Swapping binder side chains on the acidic face of a colicin immunity protein

The target is a colicin/pyocin immunity protein from Betaproteobacteria, of which the chain used here may be one domain. Proteins of this family protect toxin-producing bacteria from their own toxin. The site is mostly helical and poses a mixed chemical problem. It is rich in acids, with Glu7, Asp11, Asp25, Asp26, Asp34 and Glu37 all within reach, yet Leu10, Ile29 and Met33 lie among them. A binder has to answer the negative charge and still cover the greasy patches.

Target sequence: MNYLTYEAYLDEVTTLLTELYDLDDDAAIKLVMDAQEAEYFSPHDDHEEMRTLERAKEDAVALYQAKQNRNQTQHKQQLRVKGKKRT

The binder is a 70-residue minibinder that meets this surface with two of its helices, the first and the third.

Starting binder sequence: SSMSEAERVEETVRRRFRLARRKVAEAGRGEDELRELERLFEEFERSGGAPEAARAFRSQLMRIILKLRQ

Computed backbone of the complex, before any changes:
């Protein structure tokens, strides 16, 4: 079985994000690069058998869900800070 | 009427090429890698949008992005 190179794997995750969730290129690249800098992909870099199309789809879903959770949390925190200023 | 898959792929490649040029310019490095990306873009165009040429272009673009983040 042929496994994706590391660069092709990150590209596959990026492309899936644009296709599954209609993210523009900058948003998808940022999501993948931020995850890469946070060492999310270090096991994939170390272990070629993890760099499969099926796992790339799982990672795209996971990264998008994490993005949505952060956005929702940040929005709620902004509203609560705004409300506290009136005390 | 509607844009074909080949046209969508070409628009994506062109859009990402512009993005790579911007990132290299902002970083002030990666010009050698960008020249290679330009060569791969020309191969993609000459091939009529061949999937393997698109893959080579996208992998090189990702290599540039990784390099600029180091």
């Amino acid at each position: 079985m042929n496994y994706l190179t590391y660069e092709a794997y990150l590209d596959e995750v990026t492309t899936l994000l644009t296709e599954l969730y209609d993210l523009d290129d900058d948003a998808a690249i940022k999501l993948v690069m931020d995850a890469q800098e946070a060492e999310y992909f270090s096991p994939h870099d170390d272990h070629e058998e993890m760099r499969t199309l099926e796992r790339a789809k799982e990672d795209a879903v996971a990264l998008y869900q994490a993005k949505q959770n952060r956005n929702q949390t940040q929005h709620k925190q902004q509203l609560r800070v705004k409300g506290k200023k009136r005390t | 009427s509607s844009m074909s898959e080949a046209e969508r792929v070409e628009e994506t490649v062109r859009r990402r090429f512009r993005l790579a040029r911007r990132k290299v310019a902002e970083a002030g490095r990666g010009e050698d890698e960008l020249r290679e990306l330009e060569r791969l873009f020309e191969e993609f165009e000459r091939s009529g949008g061949a999937p393997e040429a698109a893959r080579a272009f996208r992998s090189q673009l990702m290599r540039i992005i990784l390099k600029l983040r180091q």

In the starting model, helix 1 supplies basic residues: Arg15 and Arg16 pair with target Asp25, Arg16 also with Asp11, and Arg22 and Lys23 with Asp26. Helix 3 mixes the two chemistries. Its Met62, Ile65 and Leu66 cover target Leu10 and Met33, while Arg58, Arg63 and Arg69 form salt bridges with acids. Nothing here was measured: the structures are computed, and so are the changes in binding, which reflect how favorably a structure prediction model rates each variant's interface.

The first step puts glutamate in place of Arg58, in the middle of helix 3. Predicted binding is sharply reduced, and the incumbent stays. Arg58 forms a salt bridge with target Asp11 and a hydrogen bond with Thr15; the model cannot place the glutamate variant with confidence, so its contacts can't be read. A likely reason is repulsion, since the swap sets an acid beside Asp11.

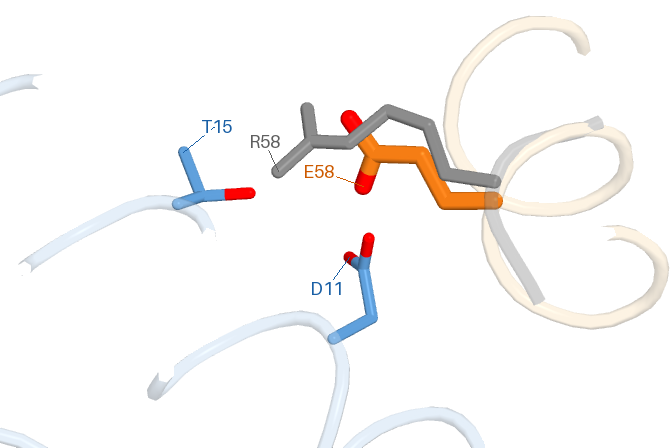
Glutamate in place of Arg58, with the old side chain in gray, the new one in orange and target Asp11 and Thr15 in blue, laid onto the earlier design's pose. Each close-up shows one of several predicted models, with close polar atoms joined by dashes; some don't hold up in repeat predictions, and the text doesn't count them.

The next step makes three swaps on helix 3: phenylalanine in place of Leu61, lysine in place of Arg63 and isoleucine in place of Leu66. The predicted effect is positive, and this triple variant becomes the incumbent. Leu61 had no steady partner, whereas Phe61 reaches target Ile29. Lys63 still lies against Glu7 but without the modelled salt bridge, and Ile66 keeps only Met33 of the four residues Leu66 touched. The new aromatic contact may help, but the three swaps came together and can't be credited separately.

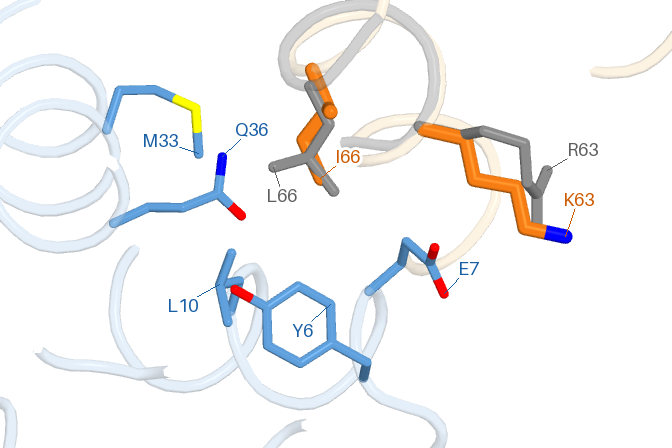
Isoleucine in place of Leu66 and lysine in place of Arg63, near target Tyr6, Glu7, Leu10, Met33 and Gln36.

Three more helix 3 swaps follow: leucine in place of Arg58, leucine in place of Met62 and threonine in place of Ile65. The calculation strongly disfavors the combination, and the incumbent is kept. Leu58 still touches target Asp11 but loses the salt bridges with Asp11 and Glu12, Leu62 keeps all of Met62's contacts, and Thr65 gives up Ile29. Lost charge pairing and lost greasy surface could both contribute; the step doesn't separate them.

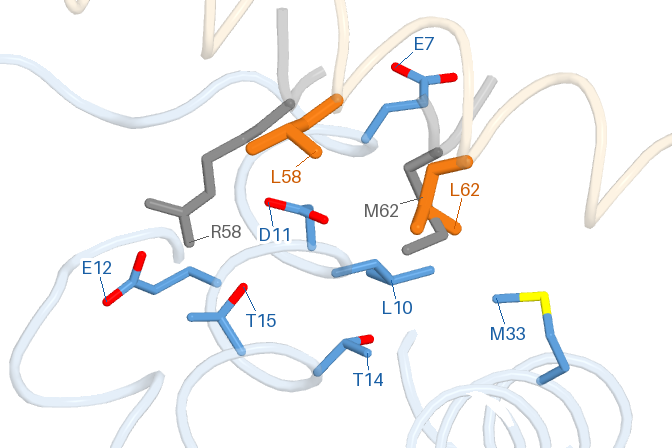
Leucine in place of Met62 and leucine in place of Arg58, near target Glu7, Leu10, Asp11, Glu12, Thr14, Thr15 and Met33.

Threonine in place of Ser59, on helix 3 facing the target's Thr5 loop, is tried alone. Computed binding goes up, and the swap is carried forward. The contacts don't explain it: Ser59 hydrogen-bonds to Thr5 and rests on Ala8, while Thr59 makes only light contact with Thr5, Glu7 and Ala8. The swap adds a methyl group and keeps the hydroxyl.

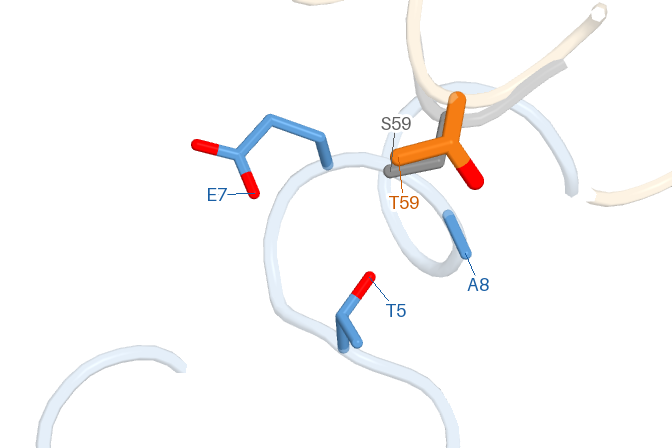
Threonine in place of Ser59, beside target Thr5, Glu7 and Ala8.

One turn earlier on helix 3, glutamate in place of Arg55 leaves predicted binding about unchanged, so the incumbent stands. Arg55 pairs with target Glu12 and touches Leu4. Glu55 keeps Leu4 and trades the salt bridge for a hydrogen bond from its side chain to the backbone of Thr5. That exchange may be roughly even, which would fit the flat result.

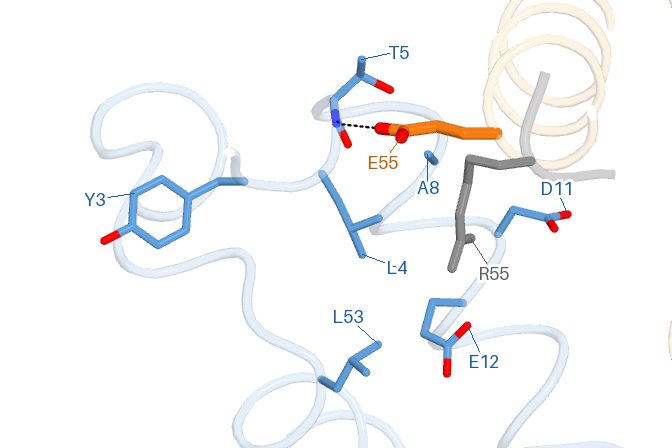
Glutamate in place of Arg55, near target Tyr3, Leu4, Thr5, Ala8, Asp11, Glu12 and Leu53.

Now both helices change at once, with isoleucine in place of Arg15, glutamine in place of Arg58 and valine in place of Ile65. The modelled interaction becomes much weaker, and the incumbent is unchanged. Ile15 still lies on target Asp25 but can't pair with it, Gln58 has little more than a brush with Asp11, and Val65 loses Ile29. The salt bridges from Arg22 and Lys23 to Asp26 vanish too. Less positive charge against an acidic face is a plausible cause, though no single swap can be blamed.

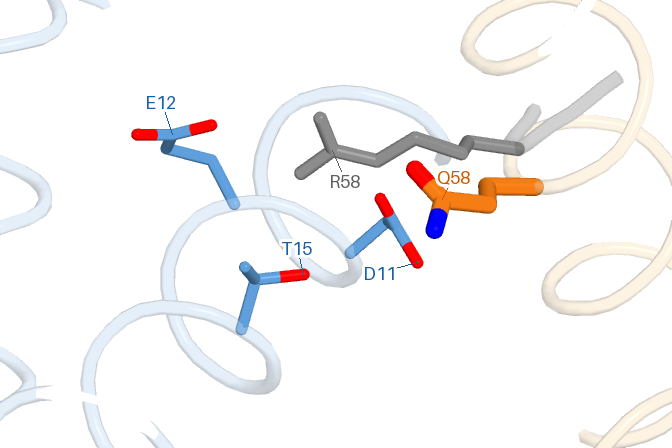
Glutamine in place of Arg58, near target Asp11, Glu12 and Thr15.

A helix 1 trio comes next: lysine in place of Arg15, glutamate in place of Leu19 and methionine in place of Arg22. Predicted binding drops by a large margin, and the incumbent holds. The binder shifts on the target. Lys15 is left with a faint contact to Asp26, and neither Glu19 nor Met22 finds a steady partner. An added acid and a lost base both run against the charge of this surface, which probably matters, but the moved pose blurs any finer reading.

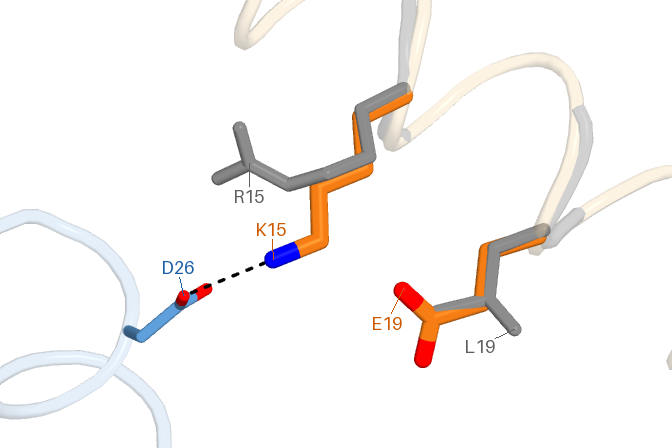
Lysine in place of Arg15 and glutamate in place of Leu19, near target Asp26, with the old binder laid onto the new pose.

The following step sets tyrosine in place of Arg15, glutamate in place of Arg16 and serine in place of Lys63. It is heavily disfavored by the calculation, and the incumbent remains. Arg15 and Arg16 pair with target Asp25, Arg16 also with Asp11, and Lys63 lies on Glu7. The variant has no reliably modelled pose, so its new contacts are unknown. Three basic residues are gone and an acid has been added, a likely mismatch with so acidic a site.

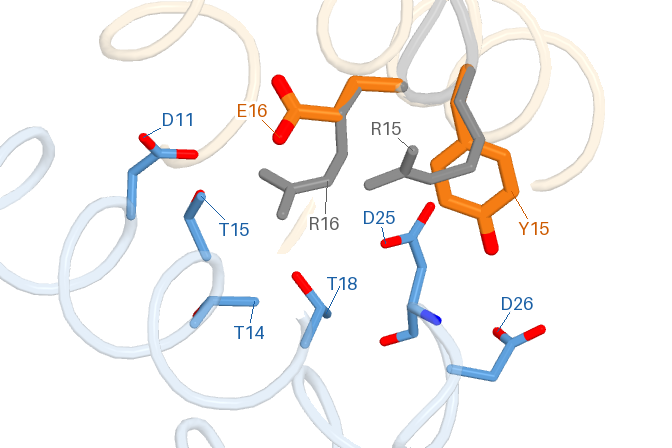
Glutamate in place of Arg16 and tyrosine in place of Arg15, laid onto the earlier design's pose, near target Asp11, Thr14, Thr15, Thr18, Asp25 and Asp26.

Phenylalanine in place of Lys23, leucine in place of Met62 and asparagine in place of Arg69 are tested together. The predicted effect is strongly negative, and the incumbent stays in place. Phe23 loses the salt bridge with target Asp26, and Asn69 keeps Met33 but not the pairings with Asp34 and Glu37. Leu62 still covers Leu10 and Asp11 but leaves Glu7. The missing salt bridges are the likeliest common thread, with the shares of the three swaps unresolved.

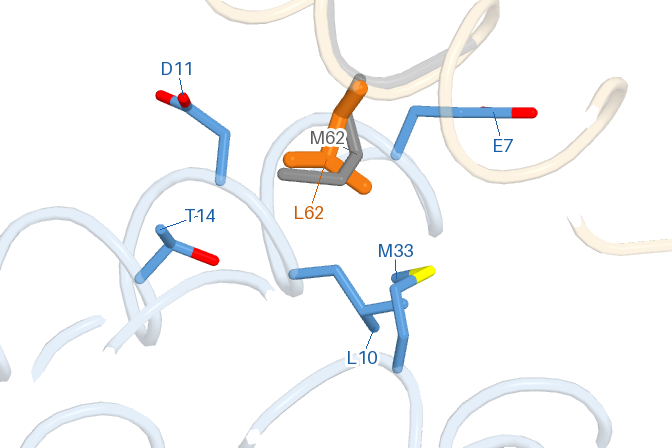
Leucine in place of Met62, near target Glu7, Leu10, Asp11, Thr14 and Met33.

Lysine in place of Arg58 keeps the positive charge at this position. Even so, computed binding goes down, and the incumbent is retained. Lys58 still touches target Asp11 but forms neither the salt bridges with Asp11 and Glu12 nor the hydrogen bond with Thr15. Positive charge alone, it seems, isn't enough here.

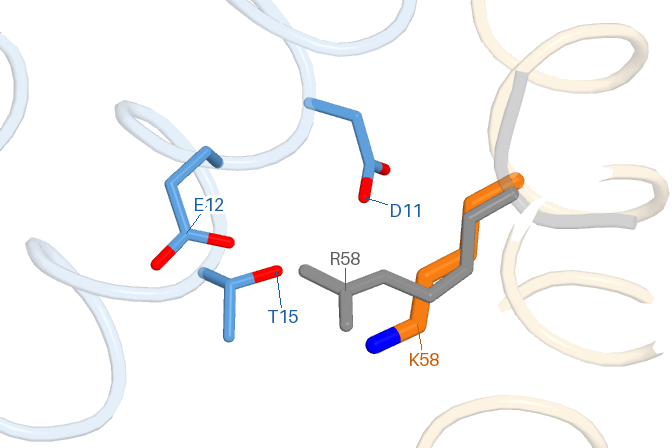
Lysine in place of Arg58, near target Asp11, Glu12 and Thr15.

On helix 1, glutamate in place of Arg15 reverses the charge facing target Asp25. Predicted binding is essentially unchanged, and the incumbent stays. Glu15 still lies against Asp25 without the salt bridge, and Arg58 loses its links to Glu12 and Thr15. Charge would argue for a penalty, and the contacts don't show why none appears; at the least, the Arg15 salt bridge seems dispensable in the model.

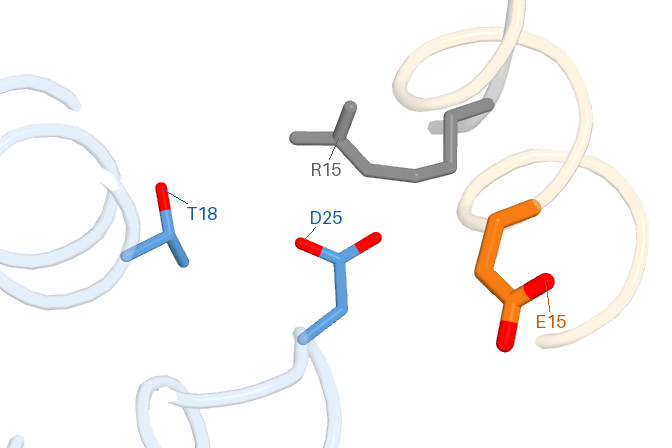
Glutamate in place of Arg15, near target Thr18 and Asp25.

Phenylalanine in place of Ile66, toward the end of helix 3, weakens the modelled interaction, so the incumbent is kept. Ile66 touches only target Met33, whereas Phe66 spreads over Tyr6, Glu7, Leu10, Met33 and Gln36. More contact does not mean better predicted binding here, perhaps because the ring is too bulky for the spot.

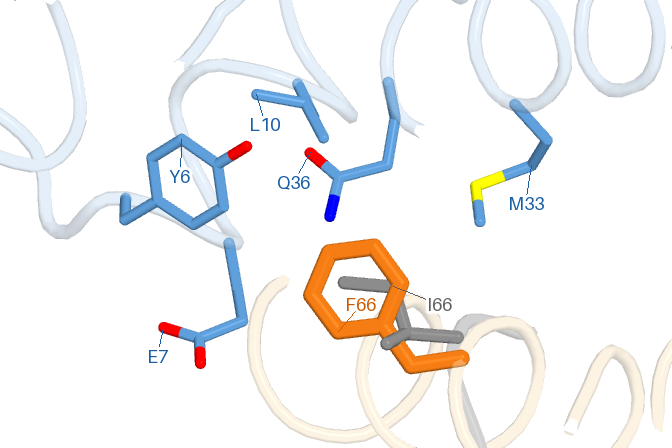
Phenylalanine in place of Ile66, near target Tyr6, Glu7, Leu10, Met33 and Gln36.

The same phenylalanine in place of Ile66 returns alongside tyrosine in place of Phe61 and lysine in place of Arg69. Predicted binding is greatly reduced, and the incumbent survives. Tyr61 turns from target Ile29 to Asp11, while Lys69 preserves every contact of Arg69, including both salt bridges. Phe66 is already unfavorable alone, so it may account for part of the drop; the remainder can't be assigned.

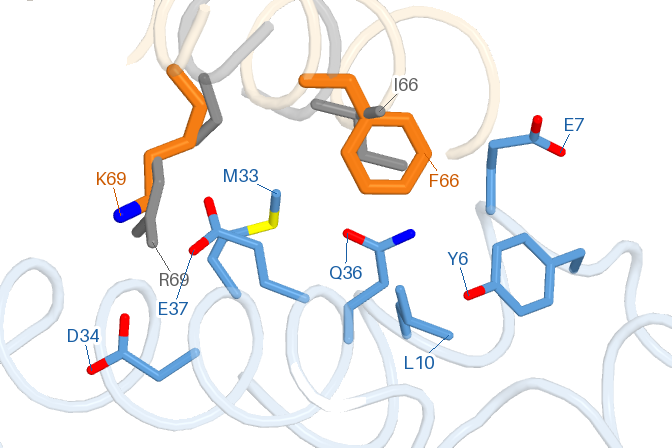
Phenylalanine in place of Ile66 and lysine in place of Arg69, near target Tyr6, Glu7, Leu10, Met33, Asp34, Gln36 and Glu37.

Histidine in place of Arg15, tryptophan in place of Arg55 and asparagine in place of Phe61 make up the next step. The calculation disfavors the set, and the incumbent carries on. His15 barely meets target Asp25, Trp55 gains Ala8 but gives up the salt bridge with Glu12, and Asn61 loses Ile29. Replacing an aromatic ring with a small polar group near Ile29 is one plausible cost among three changes.

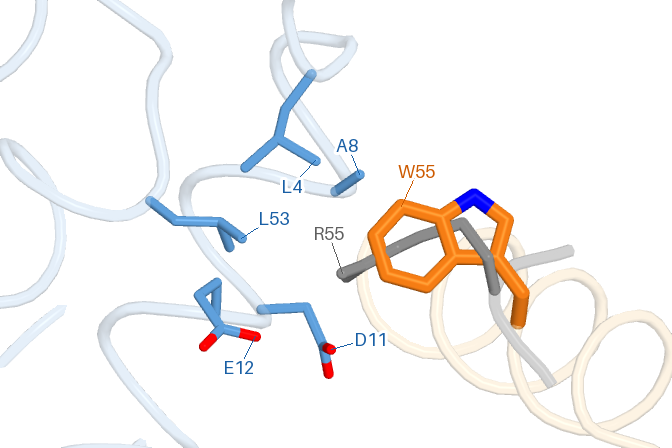
Tryptophan in place of Arg55, near target Leu4, Ala8, Asp11, Glu12 and Leu53.

Glutamine in place of Ile66 brings a large fall in predicted binding, and the incumbent is untouched. Gln66 still rests on target Met33 and even gains a hydrogen bond with Gln36. That bond apparently doesn't repay the cost of a polar side chain beside Met33.

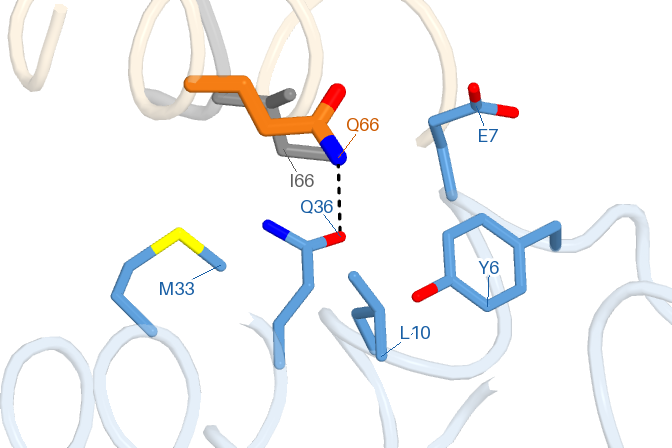
Glutamine in place of Ile66, near target Tyr6, Glu7, Leu10, Met33 and Gln36.

Lysine in place of Leu19, methionine in place of Arg22 and serine in place of Arg58 leave computed binding roughly where it was, so the incumbent stays. Lys19 forms a salt bridge with target Asp26 just as Met22 gives one up, which may balance the charge on helix 1. Ser58 keeps a hydrogen bond with Asp11 but loses Glu12 and Thr15. Gains and losses could be offsetting one another within the set.

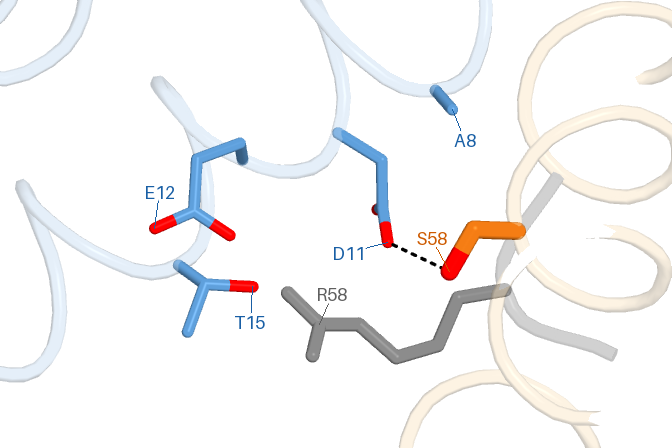
Serine in place of Arg58, near target Ala8, Asp11, Glu12 and Thr15.

Glutamine in place of Lys63 removes a positive charge next to target Glu7. The predicted effect is negative, and the incumbent is kept. Gln63 still lies against Glu7, so the contact survives but its charge complement does not, a reasonable explanation for the loss.

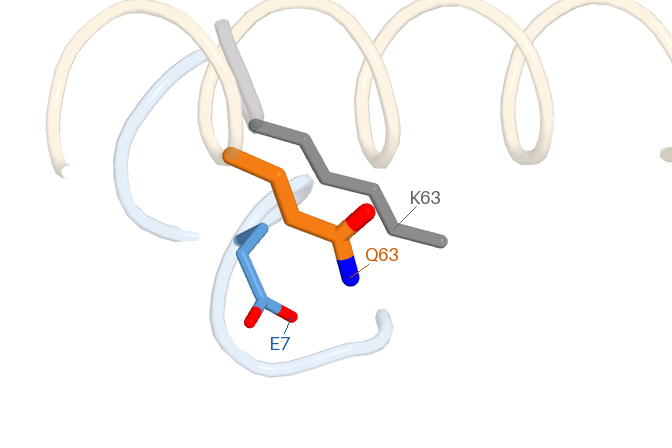
Glutamine in place of Lys63, beside target Glu7.

Alanine in place of Arg58 cuts that side chain down to a single methyl group. Predicted binding is improved, and the swap enters the incumbent. Ala58 touches only target Asp11, and the links to Glu12 and Thr15 are gone. Nearby, Thr59 now hydrogen-bonds to Thr5 and lies on Glu7, and Ile66 reaches Gln36. A small residue may let its neighbors settle better, though the contacts alone don't prove it.

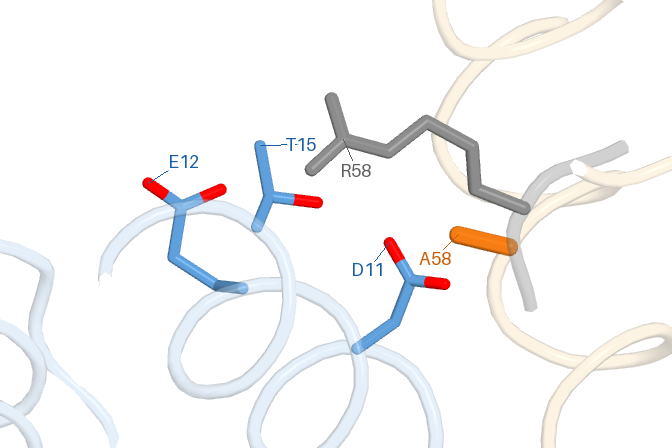
Alanine in place of Arg58, near target Asp11, Glu12 and Thr15.

This variant is the overall best, with computed binding far above the starting design's. It carries Ala58, Thr59, Phe61, Lys63 and Ile66.

Final binder sequence: SSMSEAERVEETVRRRFRLARRKVAEAGRGEDELRELERLFEEFERSGGAPEAARAFATQFMKIIIKLRQ

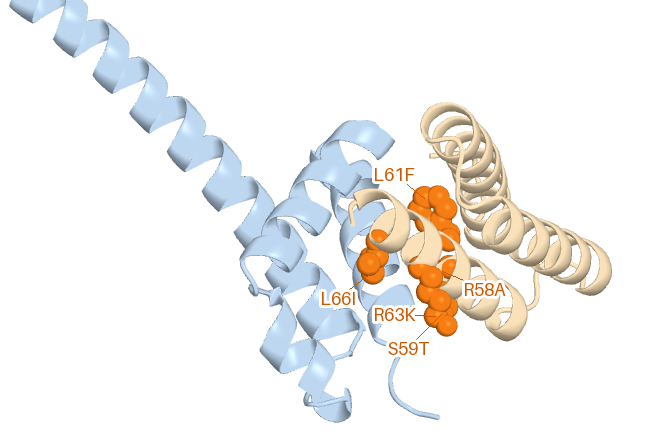
The whole final complex, with the target in pale blue, the binder in pale orange and the side chains that differ from the start as orange spheres.

Taken together, the predictions favor a binder that sets basic residues around the rim of this site and modest greasy ones at its center. On helix 1, Arg16, Arg22 and Lys23 face target Asp11, Asp25 and Asp26. Sets of swaps that removed these bases mostly did badly, though Met22 was tolerated when Lys19 came with it. Arg15 looks less critical, since glutamate there changed little by itself.

On helix 3, position 63 favors lysine over glutamine beside Glu7, and Arg69 is best kept basic for Asp34 and Glu37, although it was only changed in company. Position 66 wants a mid-sized aliphatic side chain against Met33: both a bulky ring and a polar amide lowered predicted binding when tried alone. Phe61 over Ile29, and Met62 and Ile65 over the greasy patch, are sensible to keep, but their evidence comes only from combined swaps. Threonine is preferred to serine at position 59, and position 55 tolerates glutamate.

Position 58 is the caution. Arginine makes the most contacts there, yet alanine is predicted to do better, while lysine does worse and glutamate much worse. The predictions favor a small side chain at that point, and advise against adding acids next to Asp11 or judging a swap by its number of contacts.